# Design review: a minibinder for an alphaproteobacterial universal stress protein

The target is a universal stress protein from Alphaproteobacteria, and the chain shown may be one domain of it. The binder is an 82-residue minibinder.

Target sequence: MYKKIIVAMALDHGIGAKALDVARSLKADGGEIYAVHVYEPLQGSVSAFVSEEAVNNALQKVKDALAERTRDAADVEGVLLKGHSGRAIADHAREVGADCIIIGSHKPGLRDFLIGSTAARVMRHAHCSVHLLR

Starting design: DDDDDDADFEYVPVPPLSPAEFPELLRRLRELFPGQPIAAVPVLPGGRFELVVAFRDEPRPSPAALVARFRRAVRETLREIR

Backbone model:
Amino acid sequence: MYKKIIVAMALDHGIGAKALDVARSLKADGGEIYAVHVYEPLQGSVSAFVSEEAVNNALQKVKDALAERTRDAADVEGVLLKGHSGRAIADHAREVGADCIIIGSHKPGLRDFLIGSTAARVMRHAHCSVHLLR
Amino acid sequence: DDDDDDADFEYVPVPPLSPAEFPELLRRLRELFPGQPIAAVPVLPGGRFELVVAFRDEPRPSPAALVARFRRAVRETLREIR
């Protein structure tokens, strides 16, 4: 059983609830669950075409979605990270001393189980156990 | 650069484990195979897992050899835990 679990959440599909259920089944008594989302900043060329107000609105929607996904889960703390997805997740896990990372393996809509680049990157850099979701 | 780390993966069956055994098994496997990315993937019904193992070494072993290596490591590690 794990003492500190990071759950990587995608906010635009239903994988988050399943991920939290897996985390609860693997958590030790008194353990902690952190639902983590990574916000990737806009690329330089794209940012030149987007107003500051539009960027702030998009970020607010991300914050609101994360809060909504964790609102009814008193045993879960939501965390928003900024950076590059797989590395930010692995680095954060190391910083906080997590012993488990739970992450989805691919985006919704794929027919077969495939391991995406974010999940592969987490597997490569993680210091702790990694659990993939289907 | 990071996008080039996508590798072929193999799945390795794991015997049924108690909740106390599973974290220790994964920890020991990571120590036995430094530099090999590994993860657990759930199998239905819940509570059972397979290992997912990436091919990253050169020269690359055959898929069967990789699977056999990890199956052996799992069995031996569980004997030590139990």

Every structure described here, and every gain, loss or neutral result, is a computational estimate and not a measurement.

The starting design sits against the target's last strand, Ser129 to Leu133, and the neighboring helix and loops. In the middle, the binder's Ala40 pairs backbone to backbone with the target's Val130 and Leu132, while Ala39 and Val41 lie against Leu132 and its surroundings. On one side, the binder's first helix places Phe22, Pro23, Leu26 and Arg30 along target residues Tyr2, Cys128, Ser129 and His131. On the other, Phe9 and Tyr11 reach the target's Ile115, Met123 and Phe113. The acidic N-terminal tail of the binder forms salt bridges with the target's Arg121 and Arg124.

Each variant below is compared with the reference, meaning the best design so far. "Strongly" marks a large predicted difference.

## P23V, L26G and P37Y

This variant changes two positions on the first helix and one in a loop, and the set is computed to be unfavorable, so the starting design remains the reference. Pro23 touches the target's Tyr2, and Val23 keeps that contact and adds Met1. Tyr37 stays against Met123 and Arg124, and its side chain gains a hydrogen bond to the backbone of Arg124. Gly26, however, loses Leu26's contact with Ser129, and Arg30 loses its hydrogen bond to the backbone of His127. The likely cost is the missing leucine side chain, though the swaps are not separated here.

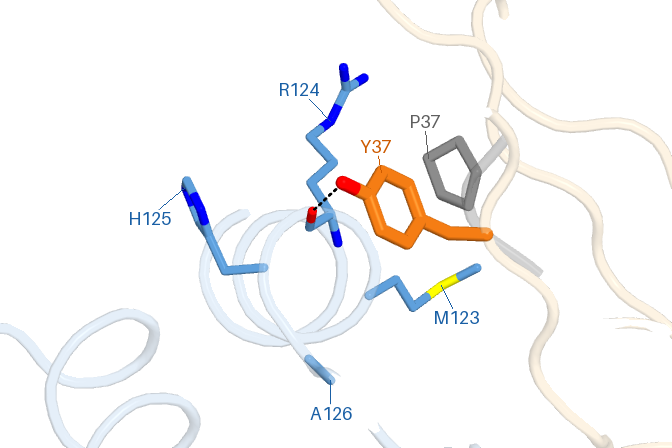
Close-up of P37Y near the target's Met123, Arg124, His125 and Ala126, with the old side chain gray, the new one orange and the target's residues blue. The close-ups each come from a single predicted structure, whose polar contacts are dashed; only those that persist from model to model count as bonds in the text.

## R30W

This single swap on the first helix is computed to be unfavorable, and the reference stands. In the reference, the side chain of Arg30 hydrogen-bonds to the backbone of the target's His127 and rests on Cys128. Trp30 spreads over Ala126, His127 and Cys128 but makes no hydrogen bond. A plausible reading is that the wider aromatic surface does not repay the lost polar link.

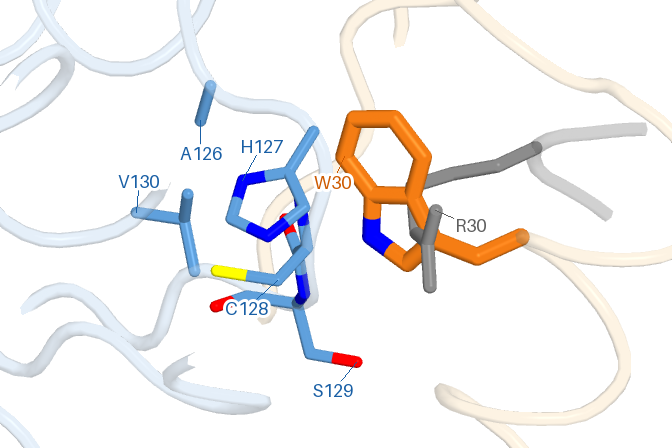
Close-up of R30W beside the target's Ala126, His127, Cys128, Ser129 and Val130.

## P23K, L26F and F49L

Together these swaps are computed to be unfavorable, and none is kept. Lys23 still touches the target's Tyr2 and adds a salt bridge with Asp99, while Phe26 holds Ser129 and reaches Cys128. Leu49, by contrast, loses Phe49's contact with His131. The binder also shifts as a whole, and both Phe9's contact with Met123 and Arg30's contacts disappear. The new salt bridge evidently does not make up for these losses, but the shift prevents blaming any one swap.

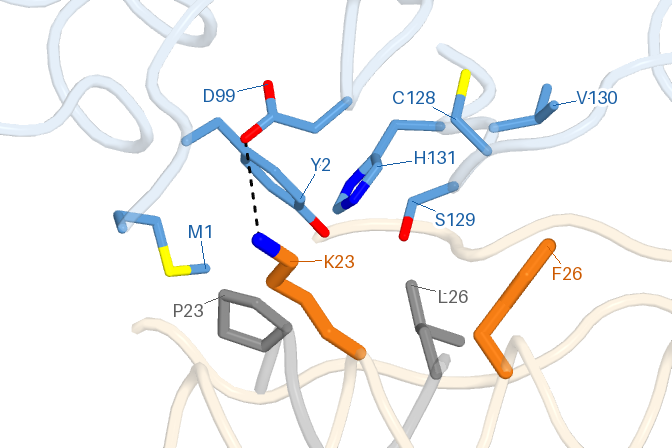
Close-up of P23K and L26F near the target's Met1, Tyr2, Asp99, Cys128, Ser129, Val130 and His131.

## D5F, R30L and A39I

This combination is computed to be strongly unfavorable, and the reference is unchanged. The model finds no dependable placement for the variant, so its new contacts cannot be read. What is known is what the reference has at these positions: Asp5 in a salt bridge with the target's Arg124, Arg30 bonded to the backbone of His127, and Ala39 against Met123, Val130 and Leu132. Two of the swaps replace charged side chains with nonpolar ones, which may contribute, but the share of each is unknown.

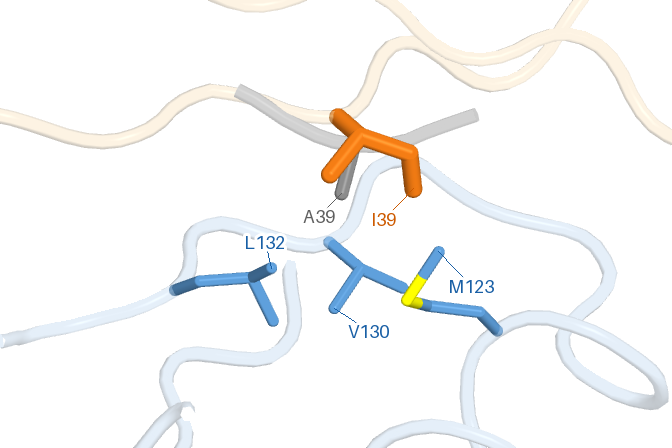
Close-up of A39I near the target's Met123, Val130 and Leu132.

## F9W, Y11P and A40G

This set is computed to be favorable, and all three swaps carry forward into a new reference. Trp9 keeps Phe9's contacts with the target's Ile115 and Met123 and extends to Ala120. Pro11 gives up Tyr11's contact with Phe113. Gly40 loses Ala40's touch on His131 but keeps the backbone pairing with Val130 and Leu132. Elsewhere, the binder's Leu26 and Pro42 now meet His131, and Pro42 also meets Val22, while Val41 leaves Leu132. The larger aromatic ring at position 9 may help, but the three swaps arrive together and the credit stays shared.

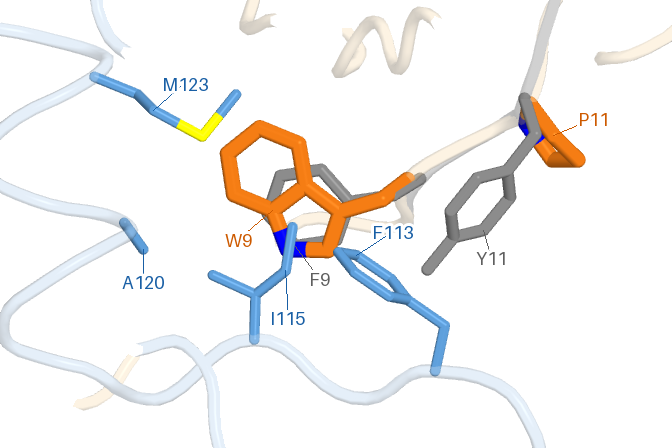
Close-up of F9W and Y11P near the target's Phe113, Ile115, Ala120 and Met123.

## D8I

On its own, this swap in the first strand is computed to be favorable, and it joins the reference. Asp8 has no lasting contact with the target, whereas Ile8 lightly touches Phe113 and Leu114. Alongside it, Ala7 pairs backbone to backbone with Ile115, and the side chain of Trp9 bonds to the backbone of Asp112. Trp9 leaves Ala120 and Met123 in the process, and Pro42 leaves His131. The inference is simple: a nonpolar side chain suits nonpolar neighbors better than a charged one.

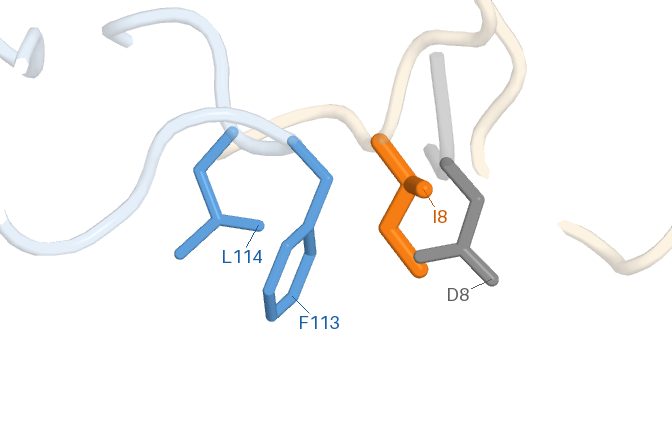
Close-up of D8I near the target's Phe113 and Leu114.

## L26G

This lone swap is computed to be strongly unfavorable, so Leu26 stays. In the reference, Leu26 lies against the target's Ser129 and His131, and Gly26 reaches neither. Arg30, on the same helix, loses its hydrogen bonds to the backbone of Ala126 and His127, and Pro19 loses Ser25. New salt bridges from the binder's Asp2 to Arg87 and Arg121 do not rescue the prediction. Since nothing else changes, the loss traces to this position, probably because glycine has no side chain to fill the space.

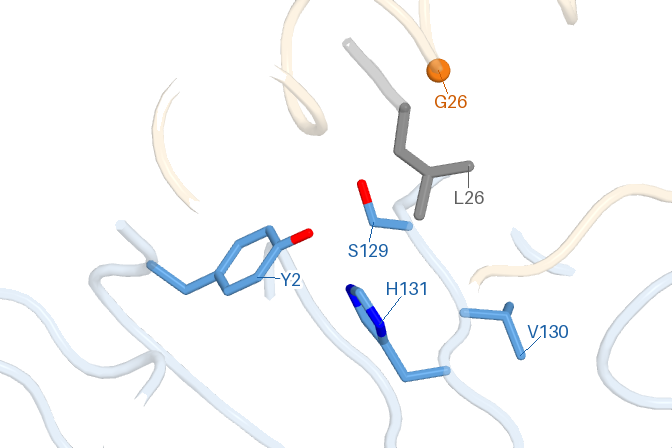
Close-up of L26G near the target's Tyr2, Ser129, Val130 and His131.

## P23V, L26G and I38P

The three swaps are jointly computed to be strongly unfavorable, and the reference holds. No reliable placement emerges, so the new contacts stay unknown. In the reference, Pro23 touches the target's Tyr2 and Leu26, the binder's own Leu26 covers Ser129 and His131, and Ile38 grazes Met123 and Val130. L26G is already strongly unfavorable alone, which may be enough to account for this result. What P23V and I38P add cannot be told.

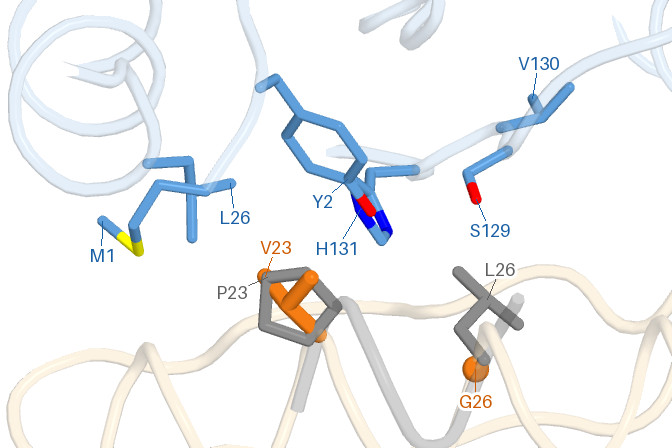
Close-up of P23V and L26G near the target's Met1, Tyr2, Leu26, Ser129, Val130 and His131.

## I38P, V43L and F49K

Here too the set is computed to be strongly unfavorable, and nothing is carried forward. Pro38 keeps only a faint touch on the target's Met123, and Leu43 gains an equally faint one on Val22. The clearest local change is at position 49, where Phe49 rests on the target's Leu26 and His131 and Lys49 holds neither. Arg30 also loses its bond to the backbone of His127. Replacing an aromatic ring with a charged chain beside Leu26 is a likely cost, though I38P and V43L may share it.

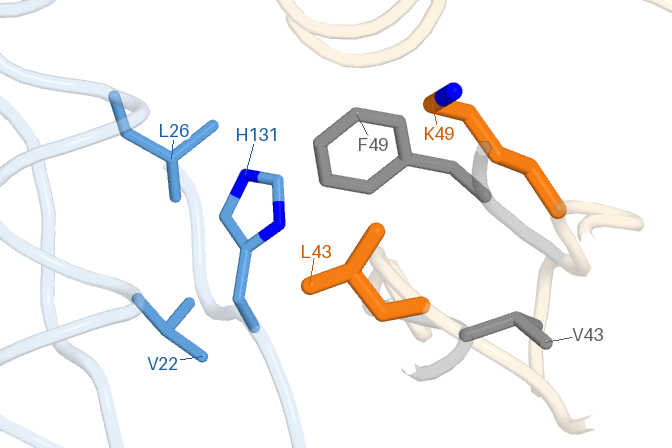
Close-up of F49K and V43L near the target's Val22, Leu26 and His131.

## L44E

This loop swap is computed to be unfavorable, and Leu44 is retained. Leu44 lies against the target's Lys18 and Val22. Glu44 might be expected to pair with the lysine's positive charge, yet it shows no lasting contact with either residue. At the far side, Ala7 loses its backbone pairing with Ile115 and Trp9 moves from Asp112 to Met123. Losing nonpolar contact with Val22 is the plainest inferred cost.

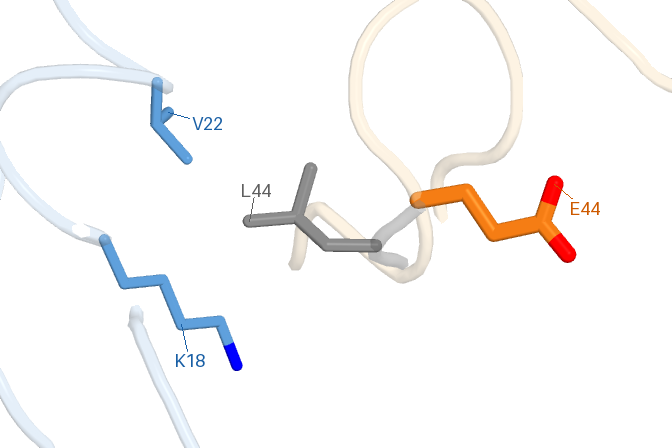
Close-up of L44E near the target's Lys18 and Val22.

## P42V

Alone in the second strand, this swap is computed to be unfavorable, and Pro42 stays in the reference. Val42 looks good locally: it keeps the contacts with the target's Val22 and Leu133 and adds backbone pairing with Leu132 and Arg134. The losses lie elsewhere, where Ala7 no longer pairs with Ile115 and Trp9 trades Asp112 for Ala120 and Met123. The contacts at position 42 do not explain the outcome.

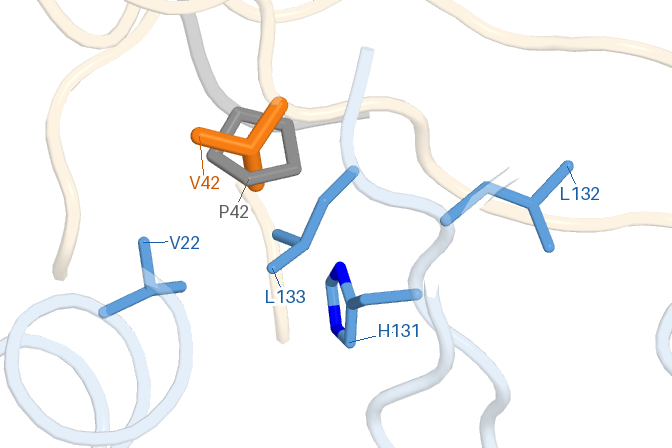
Close-up of P42V near the target's Val22, His131, Leu132 and Leu133.

## P34T, V41L and V43L

As a group, these swaps are computed to be strongly unfavorable, and the reference does not move. Positions 34 and 43 have no lasting target contact before or after. Leu41 keeps Val41's contact with the target's Arg134 and adds Leu132. Once more Ala7 loses its pairing with Ile115, and Trp9 leaves Asp112 for Ala120 and Met123. The direct contacts offer no reason for so large a drop.

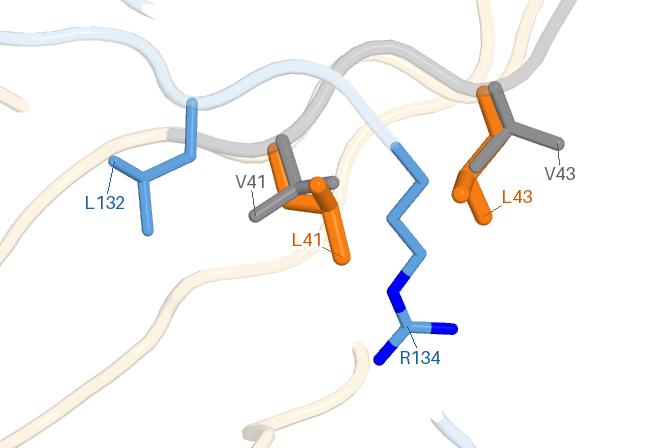
Close-up of V41L and V43L near the target's Leu132 and Arg134.

## D6Q, G40Y and P42T

This trio is computed to be strongly unfavorable, and the reference remains. Asp6 forms a salt bridge with the target's Lys107, and the uncharged Gln6 makes no lasting contact. Tyr40 preserves the backbone pairing with Val130 and Leu132 and adds His131. Thr42 gains backbone pairing with Leu132 and Arg134 but gives up Val22. The lost charge pair is a reasonable suspect, not a proven one.

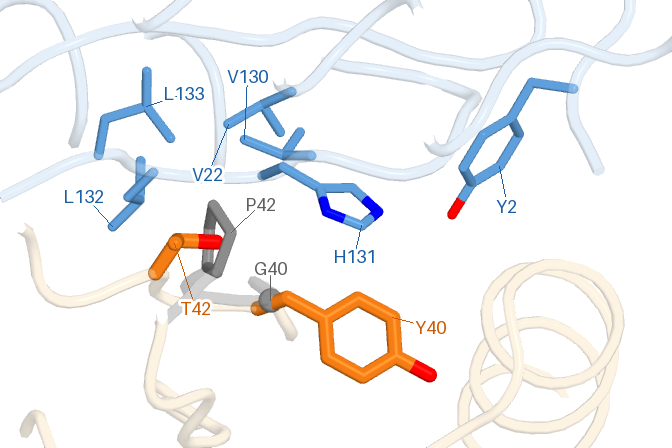
Close-up of P42T and G40Y near the target's Tyr2, Val22, Val130, His131, Leu132 and Leu133.

## V41D, E50D and A54S

Computed to be strongly unfavorable as a set, these swaps are dropped. Asp41 only grazes the target's Leu132, Leu133 and Arg134, where Val41 rests firmly on Arg134. Asp50 keeps Glu50's salt bridge with that arginine, and Ser54 exchanges contact with Met123 for a hydrogen bond with Arg124. Trp9 and Arg30 lose side-chain bonds to the backbone of Asp112 and His127. A charged residue facing the two leucines may be a poor match, but the swaps are not isolated.

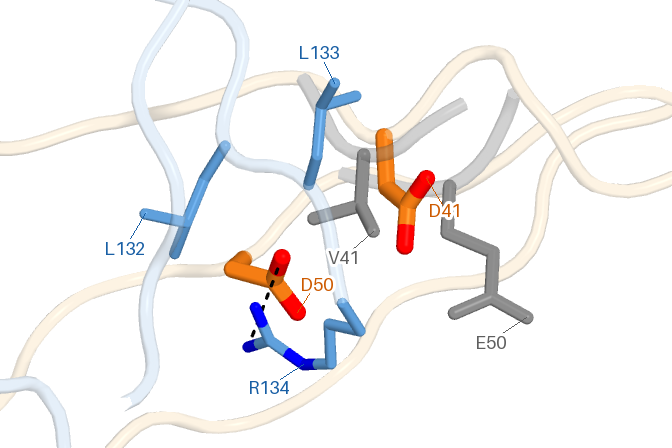
Close-up of V41D and E50D near the target's Leu132, Leu133 and Arg134.

## W9M, P19V and P37V

These swaps are together computed to be unfavorable, and the reference is kept. Trp9 touches the target from Asp112 to Ile115 and at Arg134, with side-chain bonds to the backbone of Asp112 and Leu114. Met9 keeps the backbone pairing with Phe113 but otherwise meets only Ile115 and Met123. Val19 trades Ser25 for Met1 and Leu26 of the target, and Val37 loses Arg124. Methionine cannot supply tryptophan's side-chain hydrogen bond, a probable part of the cost.

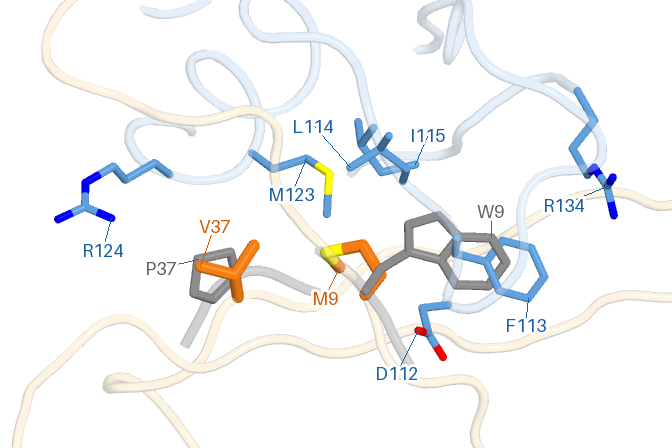
Close-up of W9M and P37V near the target's Asp112, Phe113, Leu114, Ile115, Met123, Arg124 and Arg134.

## G40N

This single swap is computed to be strongly unfavorable, so Gly40 stays. Gly40 pairs backbone to backbone with the target's Val130 and Leu132, but the model gives no trustworthy placement for Asn40, so the fate of that pairing is unknown. One inference is that the added side chain is poorly accommodated here.

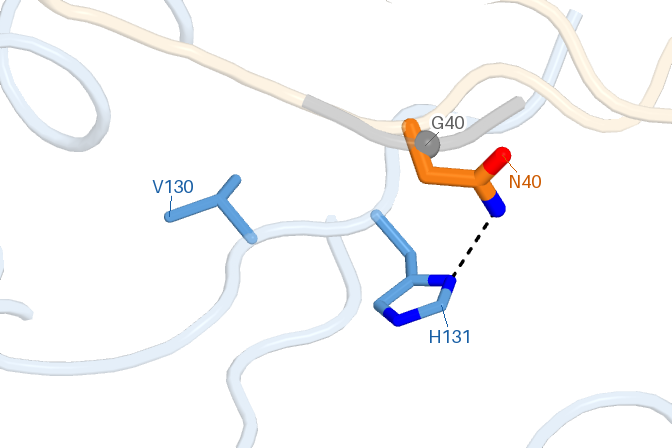
Close-up of G40N near the target's Val130 and His131.

## W9R, P23F and V52I

The combination is computed to be strongly unfavorable, and no swap is adopted. Arg9 keeps only Phe113 and Ile115 from Trp9's broad contacts. Phe23 leaves the target's Tyr2 and Leu26 for Cys128, and Ile52 moves from Leu132 to Ile115. The whole binder shifts, costing Ala7's pairing with Ile115 and the contact between the binder's Leu26 and His131. A charged chain in place of an aromatic one may hurt at position 9, but the shift blurs each swap's part.

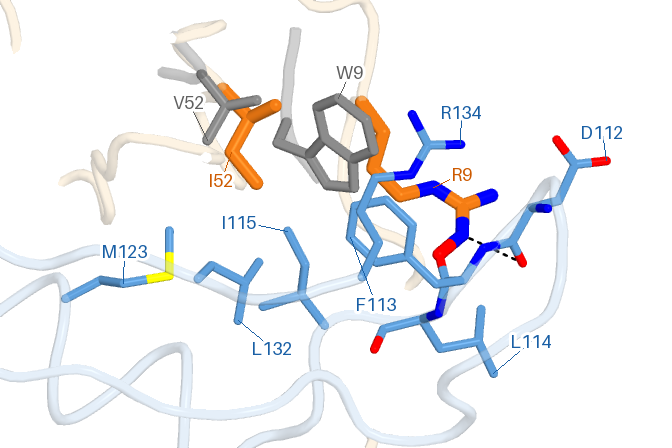
Close-up of W9R and V52I near the target's Asp112, Phe113, Leu114, Ile115, Met123, Leu132 and Arg134.

## The best design

The best design is the start with D8I, F9W, Y11P and A40G. Against the start it is computed to be strongly favorable, and its modelled placement is confident.

Final design: DDDDDDAIWEPVPVPPLSPAEFPELLRRLRELFPGQPIAGVPVLPGGRFELVVAFRDEPRPSPAALVARFRRAVRETLREIR

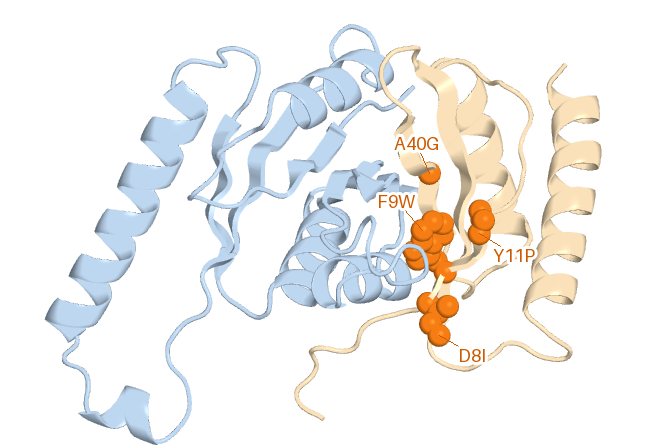
The whole final complex, with the target pale blue, the binder pale orange and the side chains that differ from the start shown as orange spheres.

## What this target wants from a binder

The predictions favor a nonpolar side chain at binder position 26, against the target's Ser129 and His131. Leucine is the best tried, and glycine is strongly unfavorable even alone. Nearby, position 30 favors arginine, whose side chain bonds to the backbone around His127; tryptophan alone does worse, and leucine fares badly in company.

At the Phe113 to Ile115 loop, the predictions favor isoleucine over aspartate at position 8. Tryptophan at position 9 belongs to a favorable set, and the sets that replace it with methionine or arginine are unfavorable, so a large aromatic that can also hydrogen-bond looks suitable, without being isolated.

Along the target's last strand, position 40 favors glycine, which leaves the backbone pairing intact. Asparagine is strongly unfavorable alone, and tyrosine is so within a set. Proline at 42 and leucine at 44 suit the ground near Val22; valine and glutamate, respectively, are unfavorable there as single swaps. Phenylalanine at 49, beside the target's Leu26 and His131, seems worth keeping, though its replacements were only tried in groups.

Around the rim, the target's Lys107, Arg121 and Arg134 suit acidic partners, here Asp6, Asp3 and Glu50. Only the loss of Asp6's charge was tried, and in a group. The binder's Arg56 sits near the target's Arg124, a like-charged pairing that general chemistry disfavors but no variant tests.

What to avoid, on these predictions, is emptying position 26, putting charge where the target is nonpolar, and judging a swap by its local contacts alone. P42V gains backbone pairing and is still computed to be unfavorable.